The target is a flavin reductase family protein from Caulobacter, and the binder is a 64-residue minibinder.

Target sequence: MAPYDAVSPSSMDAASTVAFKEVLAHLASGVAIISCWDSQTPRGLLVSSIIGLSVEPPRFLFCVRKEAGCHDALRSARECGVALLGATDREEALRFAGPARAAERHAPERWRLPDGAPPVYRGGLADARCRIDSVADAGTHSVFIVTAAEYRLTPGPPLVAWNRGFLNAEPPSAPANFSERRPAAQMSSKGR
Starting binder sequence: NVDEQLEYVKSVVEELEEKAKDSDEYLKYLKAFKKKLKANPEIDPEVIYAIEDKIDFVYEFFSR

Backbone model:
């Protein structure tokens, strides 16, 4: 009889006790509303997968579950709206969180709803009219790469998704120093 | 009508939230409810969008 019953790999216990969703909960992200026309009906969806892809050309990337309500409309659209949410946009995000506040969506005082261009939320830190360049199939999700054709910025603190909640980030207390990471006199004289 | 169906969905969604012990159980209940809604041809597609929005929100921010 082999004595393998008395020996267990200890590394299996550490790995097996952590669900991957707990790993993802620690990935802080911005929040965006992605929007498009579904025929004559405006649709919007919150994503935490928004990424700045490039500056030249000006591009975003985001992911949408294939089971999301607006997925097929987005996949068929040539254009979409992208709005980056700020700390003051939490109420608008909650309007897209289910049926309780659905009647409050796409109000003209908060949204551009033009013929011939996608609907876009106007209240965020940035809003962009985007062309959908490509849609890649990622099994459970589609990955969208979009180019911002028109955009504007209204600076402010971001809305951040982290650890099952929303939080507001504060601006950094000082600008980053891109030359080196050893500020000589200022830190040694002030940091006492 | 659509407004009555949306009010029904809102009340069920609230009931399921109270019943569920965590977000994973809530998602399971919501997905089962969506399946029932989709099986009924009298349910307006806007009502299906509303439940799908709730499922996506809970998944995106509470269960992934």
């Amino acid at each position: 009889m082999a004595p393998y019953d008395a020996v267990s790999p200890s590394s299996m216990d550490a790995a097996s006790t952590v669900a991957f969703k707990e790993v993802l909960a620690h990935l802080a992200s911005g929040v965006a509303i992605i929007s498009c026309w579904d025929s004559q009906t405006p649709r919007g969806l919150l994503v935490s997968s928004i990424i700045g892809l490039s500056v030249e050309p000006p591009r975003f990337l985001f992911c949408v579950r294939k089971e999301a309500g607006c997925h097929d409309a987005l996949r068929s659209a040539r254009e979409c709206g992208v709005a980056l949410l700020g700390a003051t946009d939490r109420e608008e995000a909650l309007r897209f969180a289910g049926p309780a506040r659905a009647a409050e969506r796409h109000a003209p005082e908060r949204w551009r709803l033009p013929d011939g261009a996608p609907p876009v939320y106007r209240g965020g830190l940035a809003d962009a009219r985007c062309r959908i360049d490509s849609v890649a199939d990622a099994g459970t999700h589609s990955v969208f790469i979009v180019t911002a054709a028109e955009y504007r910025l209204t600076p402010g603190p971001p809305l951040v998704a982290w650890n099952r909640g929303f939080l507001n980030a504060e601006p950094p207390s000082a600008p980053a120093n891109f030359s080196e990471r050893r500020p000589a006199a200022q830190m040694s004289s002030k940091g006492r | 009508n659509v407004d009555e169906q949306l009010e029904y969905v809102k009340s069920v969604v609230e009931e399921l939230e109270e019943k569920a012990k965590d977000s994973d159980e809530y998602l399971k209940y919501l997905k089962a409810f969506k399946k029932k809604l989709k099986a009924n041809p009298e349910i307006d597609p806007e009502v299906i969008y509303a439940i799908e929005d709730k499922i996506d929100f809970v998944y995106e921010f509470f269960s992934r």

Every structure, contact and binding outcome described here is computed rather than measured, and any of them may be mistaken.

The first candidate carries Lys54Tyr + Ser63Asn. Lys54, on the binder's third helix, reaches the target with its side chain, which hydrogen-bonds to the backbone of Ala97 and lies against Gly98 and Pro99. Ser63, in the C-terminal tail, makes only slight contact with the target's Lys21 and Arg164. The complex formed by the target and the binder bearing Lys54Tyr + Ser63Asn is likely no different from that of the starting design, which stays in place. Tyr54 loses the hydrogen bond but packs against Ala97, Gly98 and Pro99, while Asn63 retains a faint contact with Lys21. Binder Asp56 also comes to rest against Ala68. Aromatic packing probably makes up for the lost hydrogen bond.

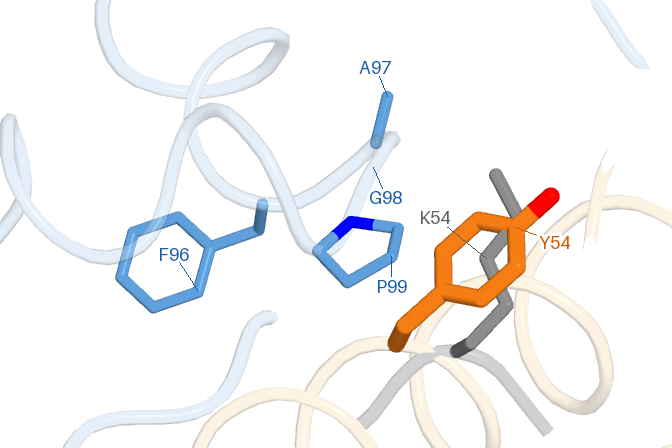
Close-up of Lys54Tyr beside target residues Phe96, Ala97, Gly98 and Pro99, with the old side chain in gray, the new one in orange and the target in blue. Each close-up shows one of several predicted models, with close polar atoms joined by dashes; the description keeps to bonds found in a majority of the models.

The next candidate returns to the starting design and adds Glu46Gln + Ala50Asp, both on helix 3. Glu46 forms a salt bridge with the target's Arg43, and the small Ala50 sits against Pro99. Given Glu46Gln + Ala50Asp, the variant is expected to fall far short of the best design so far in binding the target, so neither edit is kept. The model offers no dependable placement for either new side chain. Asp50 would put a charge where a small apolar group met Pro99, which is a plausible burden, but Gln46 also gives up the charge that pairs with Arg43, and the two effects cannot be separated.

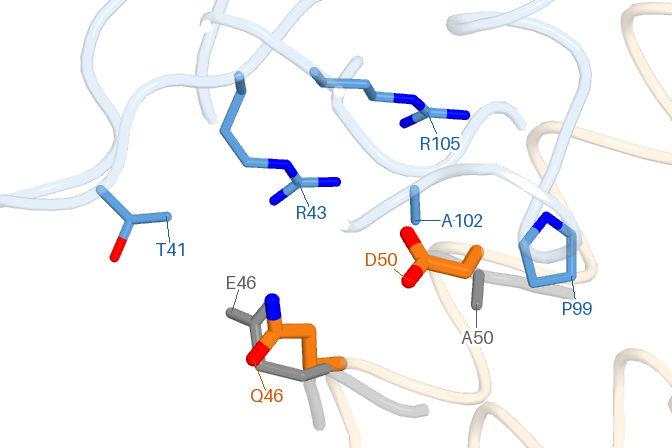
Close-up of Ala50Asp and Glu46Gln, with target residues Thr41, Arg43, Pro99, Ala102 and Arg105.

Phe57Asp + Arg64Gln comes next, again on the starting design. Phe57 projects from helix 3 onto the target's Leu46, Ala97 and Phe166, a largely apolar patch. Arg64, at the C-terminus, hydrogen-bonds to Ser48 and, through its own backbone, to Arg164. Against the target, the Phe57Asp + Arg64Gln form is predicted to perform far worse than the best design so far, which remains unchanged. The new contacts cannot be read with any confidence. A charged Asp is likely a poor replacement for an aromatic ring facing apolar residues, although the change at Arg64 may add to the loss.

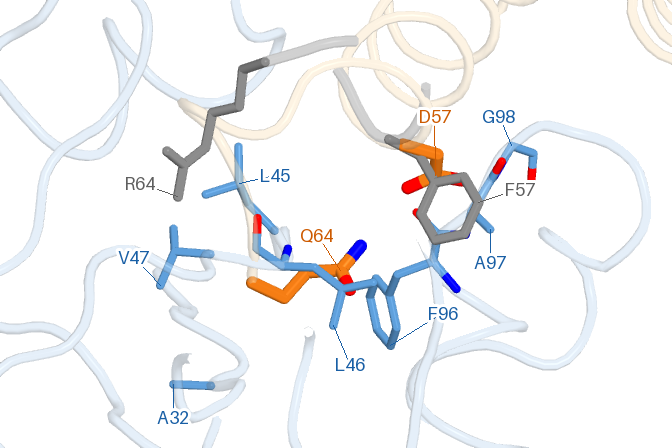
Close-up of Arg64Gln and Phe57Asp, laid onto the earlier design's pose, with target residues Ala32, Leu45, Leu46, Val47, Phe96, Ala97 and Gly98.

Another candidate built on the starting design tests Glu52Tyr + Glu60Gln. On helix 3, Glu52 lies against the target's Gly69. Glu60, nearer the end of the same helix, uses its side chain to hydrogen-bond with both the backbone and the side chain of Ser48, and also packs there. Mutant Glu52Tyr + Glu60Gln; predicted target binding severely diminished. The best design so far is retained, and the model does not settle where Tyr52 or Gln60 would sit. Both edits remove a negative charge, and Tyr52 also brings more bulk to the Gly69 site; any of these changes could be responsible.

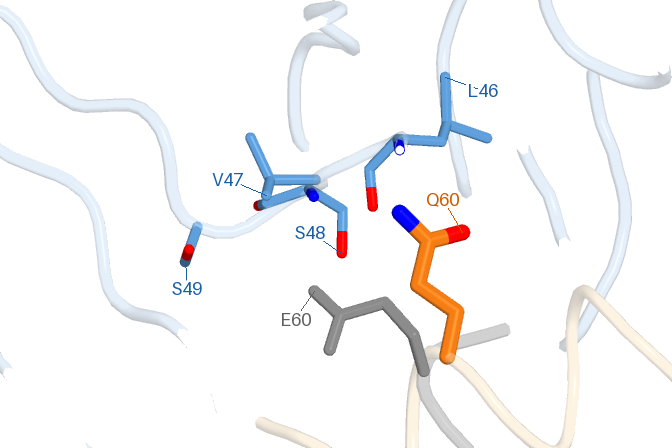
Close-up of Glu60Gln near target residues Leu46, Val47, Ser48 and Ser49.

The next candidate has Tyr49Trp + Phe62Glu. In the starting design, Tyr49 on helix 3 hydrogen-bonds to the target's Asp38 and to the backbone of Gly69, and packs on Arg43, Gly69 and Cys70. Phe62, at the end of that helix, lies against Arg164 and also hydrogen-bonds to it through its backbone. The complex formed by the target and the binder bearing Tyr49Trp + Phe62Glu is likely tighter than with the starting design, so both edits are carried forward. Trp49 trades the hydrogen bonds for packing on Thr41 and Arg43, while residue 62 keeps only its backbone hydrogen bond. Elsewhere, Ser23 gains a hydrogen bond to Lys21, Phe61 reaches Val47, and the backbone of Ser63 bonds to Arg164; Glu46 loses its salt bridge with Arg43, and Lys54 its hydrogen bond to Ala97. The broad aromatic face of Trp against Arg43 may help, but the contacts do not show which edit matters more.

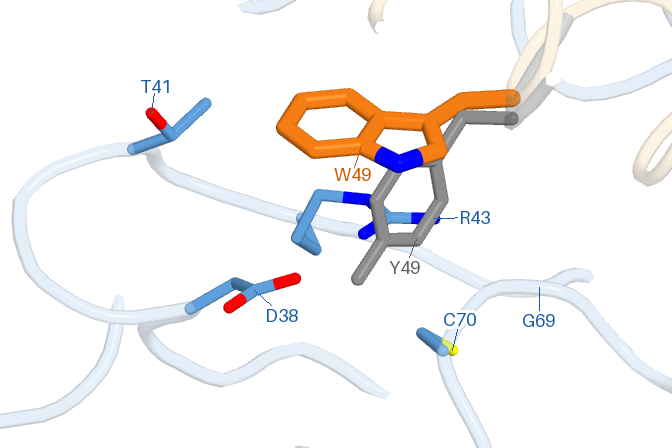
Close-up of Tyr49Trp with target residues Asp38, Thr41, Arg43, Gly69 and Cys70.

On this updated design, the next candidate places Asp53Glu + Phe57Leu. Asp53, on helix 3, forms a salt bridge with the target's Arg105, and Phe57 still covers Leu46, Ala97 and Phe166. Given Asp53Glu + Phe57Leu, the variant is expected to fall far short of the best design so far in binding the target, and both edits are dropped. No trustworthy position emerges for either replacement. Leu57 is smaller than Phe and lacks its ring, so it probably covers the apolar patch less well; Glu53 keeps the charge but is longer, and its share of the loss is unknown.

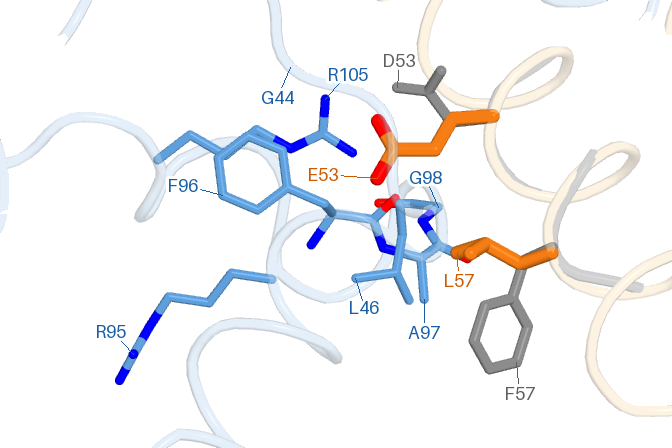
Close-up of Asp53Glu and Phe57Leu, laid onto the earlier design's pose, with target residues Gly44, Leu46, Arg95, Phe96, Ala97, Gly98 and Arg105.

Ile55Tyr + Asp56Val follows, with both positions on helix 3 and both near the target's Arg65. Asp56 forms a salt bridge with that arginine, whereas Ile55 only grazes it. Against the target, the Ile55Tyr + Asp56Val form is predicted to perform far worse than the best design so far, which is left as it was. The new side chains have no reliable modelled contacts. Val56 cannot pair with the positive charge of Arg65, a likely part of the cost, though the larger Tyr55 could also disturb the fit.

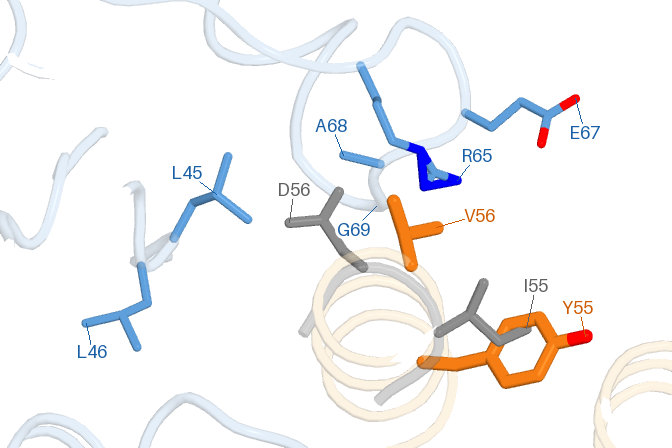
Close-up of Asp56Val and Ile55Tyr, laid onto the earlier design's pose, with target residues Leu45, Leu46, Arg65, Glu67, Ala68 and Gly69.

The following candidate combines Phe57Leu + Tyr59Phe. Phe57 has the same apolar contacts as before, and Tyr59, two residues along helix 3, rests against the target's Arg65. Mutant Phe57Leu + Tyr59Phe; predicted target binding severely diminished. The edits are not carried forward, and the contacts that would replace the old ones remain unclear. Tyr59Phe removes only a hydroxyl group, while Leu57 again gives up an aromatic ring, so poorer apolar coverage at position 57 is the more natural inference, though not an isolated one.

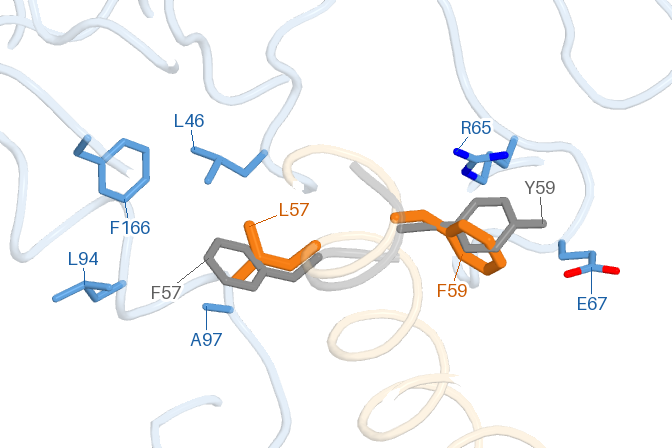
Close-up of Phe57Leu and Tyr59Phe with target residues Leu46, Arg65, Glu67, Leu94, Ala97 and Phe166.

Asp53Phe + Ser63Asn is tested next. Asp53 holds its salt bridge with the target's Arg105, and Ser63 in the tail now contributes a backbone hydrogen bond to Arg164. The complex formed by the target and the binder bearing Asp53Phe + Ser63Asn is likely far looser than with the best design so far, so the design stays as it is. Here the new contacts are visible: Phe53 packs on Gly44, Phe96, Gly98 and Arg105, while Asn63 loses the backbone hydrogen bond and only brushes Lys21. Phe53 touches more of the target yet cannot supply the negative charge that faced Arg105, which may explain part of the drop.

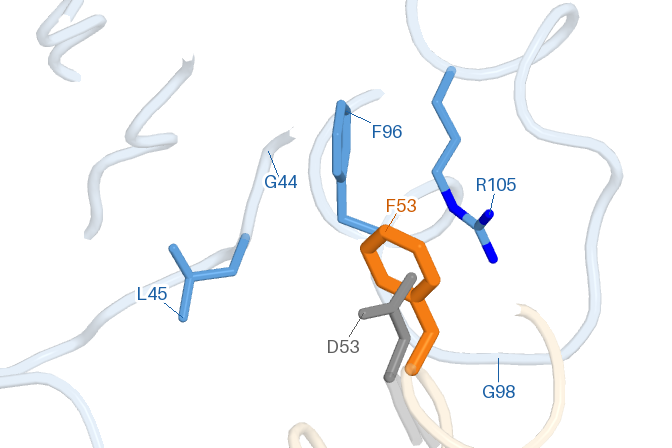
Close-up of Asp53Phe with target residues Gly44, Leu45, Phe96, Gly98 and Arg105.

The next candidate bears Lys10Leu + Ile55Val. Lys10, on the binder's first helix, packs on the target's Ala100, and Ile55 makes its slight contact with Arg65. Given Lys10Leu + Ile55Val, the variant is expected to fall far short of the best design so far in binding the target, and neither edit is adopted. The model gives no firm account of how Leu10 or Val55 meets the target. The contacts being replaced are modest, and they do not explain so large a loss.

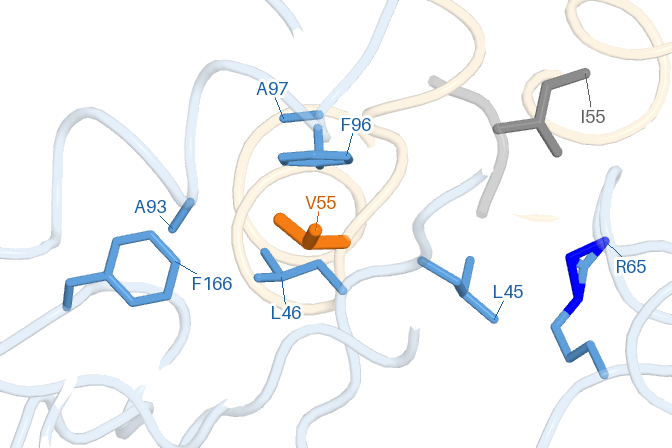
Close-up of Ile55Val, laid onto the earlier design's pose, with target residues Leu45, Leu46, Arg65, Ala93, Phe96, Ala97 and Phe166.

Glu52Ile + Arg64Asn comes next. Glu52 sits against the target's Gly69, and Arg64, which has shifted since the starting design, now packs on Leu24. Against the target, the Glu52Ile + Arg64Asn form is predicted to perform far worse than the best design so far, which is kept. Neither new residue can be placed with assurance. Asn64 is much shorter than Arg and probably covers Leu24 less well, while Ile52 removes a negative charge, as Tyr52 did earlier; the pair does not reveal which change dominates.

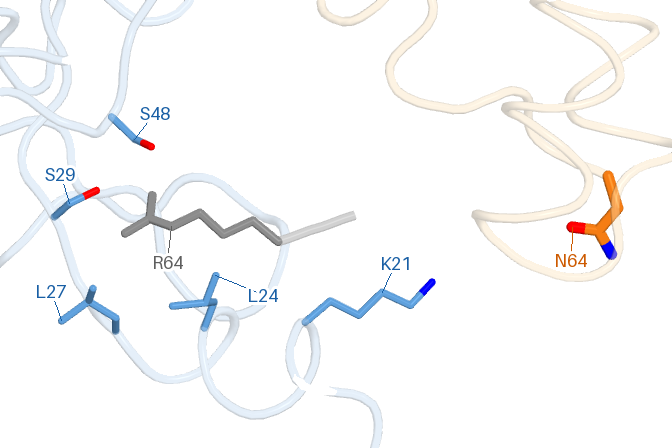
Close-up of Arg64Asn, laid onto the earlier design's pose, with target residues Lys21, Leu24, Leu27, Ser29 and Ser48.

The next candidate moves to helix 2 with Ser23Pro + Asp24Met. Both original residues engage the target's Lys21, Ser23 by a hydrogen bond and Asp24 by a salt bridge. Mutant Ser23Pro + Asp24Met; predicted target binding diminished. The two edits are set aside. Pro23 has no lasting contact with the target, and Met24 packs on Lys21 without being able to pair with its charge. Losing these polar interactions with a positively charged lysine is a reasonable explanation.

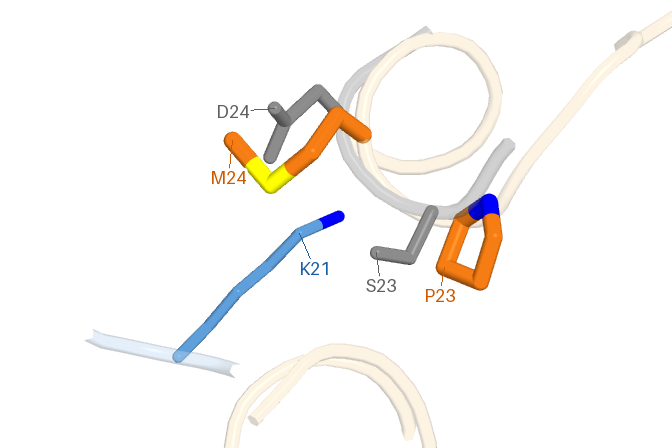
Close-up of Asp24Met and Ser23Pro with target residue Lys21.

Lys34Leu + Ser63Tyr is the next pair. Lys34, on helix 2, has no lasting contact with the target, and Ser63 offers its backbone hydrogen bond to Arg164. The complex formed by the target and the binder bearing Lys34Leu + Ser63Tyr is likely tighter than with the best design so far, and both edits join Trp49 and Glu62 in the design. Leu34 still makes no lasting contact. Tyr63 keeps the backbone bond to Arg164 and adds packing on Lys21, while the hydrogen bond from Ser23 to Lys21 disappears. An aromatic ring against the lysine side chain is a likely source of the gain, although an indirect effect of Leu34 cannot be excluded.

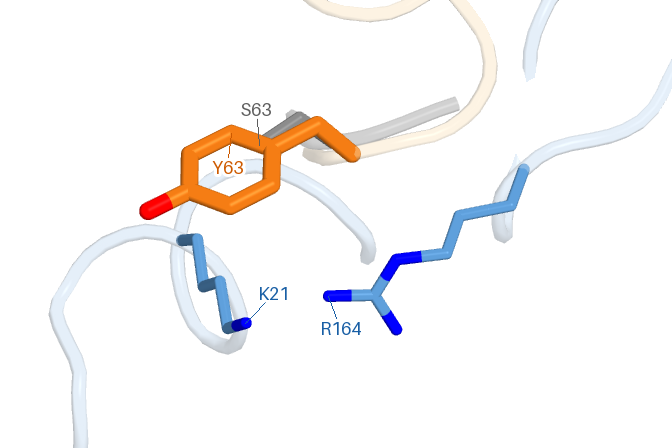
Close-up of Ser63Tyr with target residues Lys21 and Arg164.

On the design with all four edits, the next candidate makes two small changes, Ser23Thr + Ile51Leu. Ser23 now makes only a faint contact with the target's Lys21, and Ile51, on helix 3, a faint one with Pro99. Given Ser23Thr + Ile51Leu, the variant is expected to equal the best design so far in binding the target, so the design does not change. Neither Thr23 nor Leu51 holds a steady contact. Both replacements resemble the originals, and little was at stake at either position.

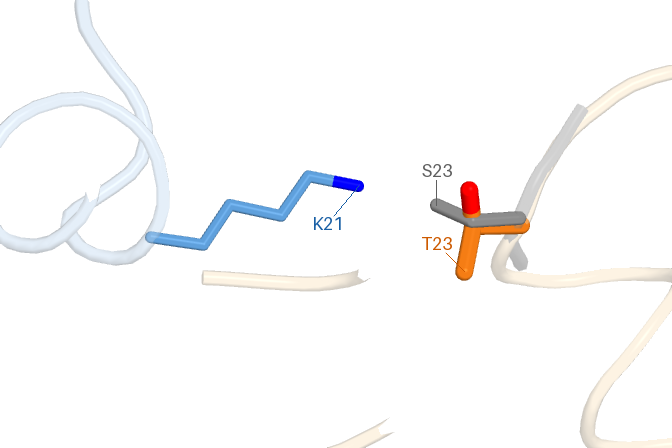
Close-up of Ser23Thr with target residue Lys21.

Asp24Tyr + Ala50Asn is next. Asp24 makes the salt bridge with the target's Lys21, and Ala50 packs on Pro99. Against the target, the Asp24Tyr + Ala50Asn form is predicted to perform far worse than the best design so far, which again stands. Tyr24 finds no steady partner, whereas Asn50 still lies against Pro99. The lost charge pair with Lys21 probably contributes, and the larger, polar Asn may suit the Pro99 site less well than Ala, but the edits are not tested apart.

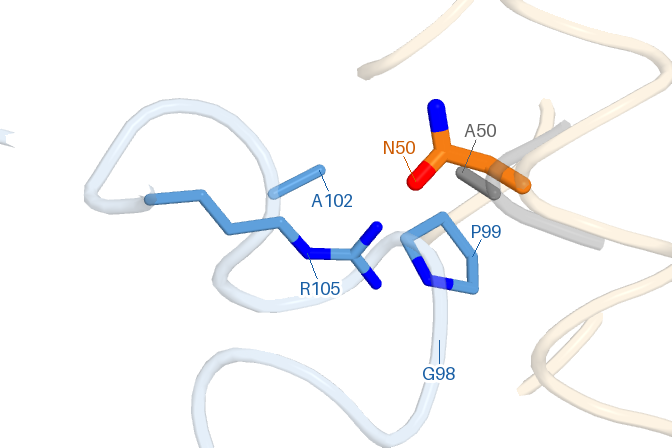
Close-up of Ala50Asn with target residues Gly98, Pro99, Ala102 and Arg105.

The next candidate has Glu60Asp + Glu62Gly. The side chain of Glu60 hydrogen-bonds to the backbone and side chain of the target's Ser48 and packs on it; Glu62 contributes a backbone hydrogen bond to Arg164. Mutant Glu60Asp + Glu62Gly; predicted target binding diminished. Neither edit is retained. Asp60 keeps both side-chain hydrogen bonds and adds one from its backbone, but no longer packs on Ser48. Gly62 preserves the backbone bond, and Ser23 regains its hydrogen bond to Lys21. The shorter Asp may fill the space beside Ser48 less well, though the hydrogen bonds alone would not foretell a loss.

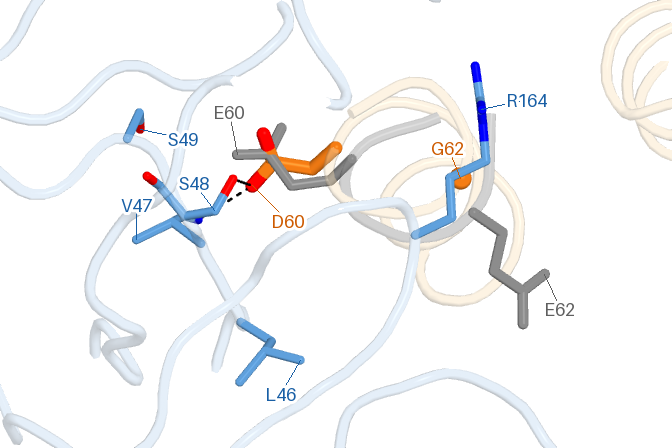
Close-up of Glu60Asp and Glu62Gly with target residues Leu46, Val47, Ser48, Ser49 and Arg164.

Trp49Lys + Ile55Gln follows. Trp49 packs on the target's Thr41 and Arg43, and Ile55 lightly touches Arg65. The complex formed by the target and the binder bearing Trp49Lys + Ile55Gln is likely far looser than with the best design so far, so Trp49 and Ile55 remain. The model does not fix the new side chains in place. Lys49 would bring a positive charge towards Arg43 and lose the aromatic surface, a likely disadvantage, with an unknown contribution from Gln55.

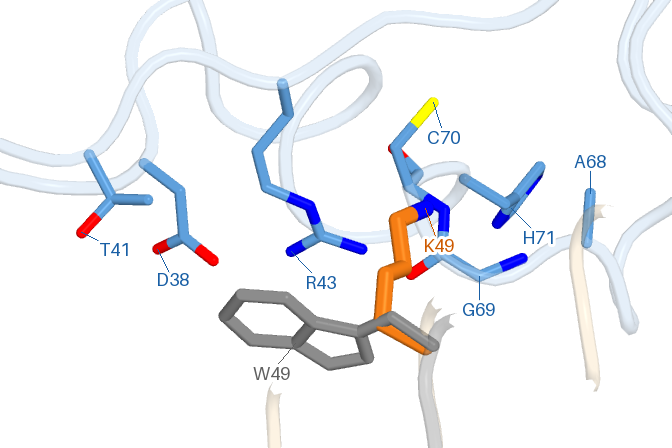
Close-up of Trp49Lys, laid onto the earlier design's pose, with target residues Asp38, Thr41, Arg43, Ala68, Gly69, Cys70 and His71.

The next candidate combines Phe57Leu + Glu62Gln. Phe57 covers the target's Leu46, Ala97 and Phe166, and Glu62 bonds to Arg164 through its backbone. Given Phe57Leu + Glu62Gln, the variant is expected to fall far short of the best design so far in binding the target, and it is not adopted. Leu57 touches only Ala97, while Gln62 keeps the backbone bond. Side-chain hydrogen bonds appear from Lys54 to the backbone of Ala97 and from Glu60 to the backbone of Ser49, and Arg64 bonds to Ser48, but Tyr63 loses its backbone bond to Arg164. The smaller Leu probably leaves the apolar patch poorly covered, a loss the new polar contacts do not appear to offset.

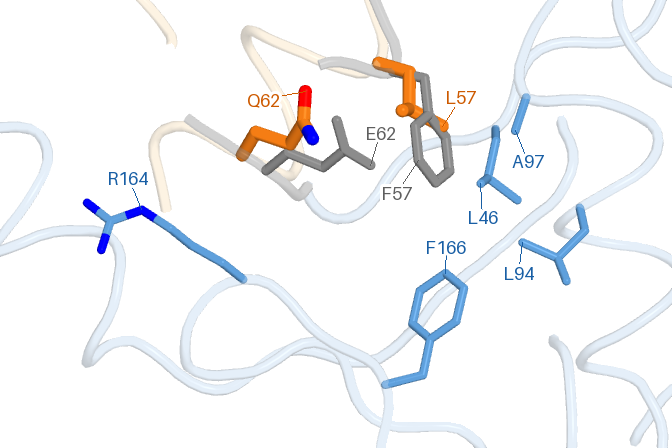
Close-up of Phe57Leu and Glu62Gln with target residues Leu46, Leu94, Ala97, Arg164 and Phe166.

The best design overall is therefore the starting binder with Tyr49Trp + Phe62Glu + Lys34Leu + Ser63Tyr, predicted to bind better than the original.

Final binder sequence: NVDEQLEYVKSVVEELEEKAKDSDEYLKYLKAFLKKLKANPEIDPEVIWAIEDKIDFVYEFEYR

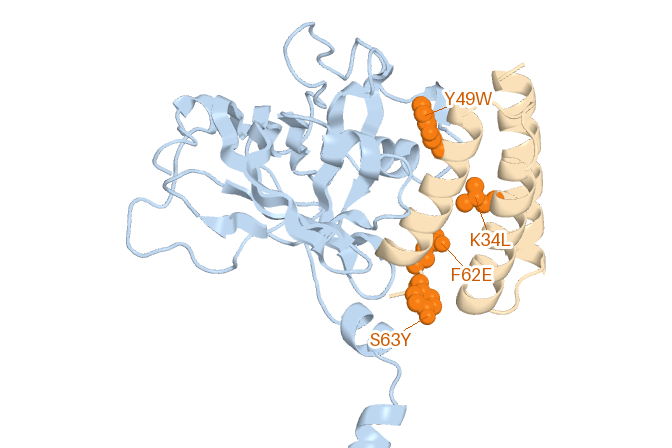
The whole final complex, with the target in pale blue, the binder in pale orange and the side chains that differ from the start as orange spheres.

The predictions favor a binder whose third helix carries most of the interface, with an apolar centre surrounded by matched charges. At the centre, position 57 appears to need Phe: Leu fares far worse with three different partners, and Asp fares no better. Phe61 packs on Val31, Leu46, Val47, Ser48, Ala161 and Phe166, and is best left aromatic by analogy, since it is never varied. Position 50 seems to want a small apolar residue against Pro99; Asp and Asn both appear only in much weaker candidates.

Around that centre, the target presents Lys21, Arg43, Arg65 and Arg105. Acidic residues at binder positions 24, 53 and 56 pair with Lys21, Arg105 and Arg65, and every candidate that replaces one of them is predicted to lose binding. At 53, even Glu appears in a much weaker pair, so Asp is the safer choice. Arg43 seems better met by an aromatic residue at 49, where Trp belongs to an improved pair and Lys to a much weaker one. Tyr63 likewise appears to suit Lys21. Glu60 is worth keeping at Ser48, as is Glu52 at Gly69, and Arg64 should also stay.

Some positions look more forgiving. Lys54 can become Tyr, and Ser23 and Ile51 accept close relatives, without a predicted change. Residue 62 contacts Arg164 through its backbone whichever side chain is present. What the predictions advise against is shrinking or charging the Phe57 site, enlarging residue 50 with polar groups, and removing acids that face the target's basic residues. Changes at Lys10 and Ile55 also accompany large losses that the contacts leave unexplained. Because every candidate changes two residues at once, these preferences are inferences, strongest where the same edit recurs with different partners.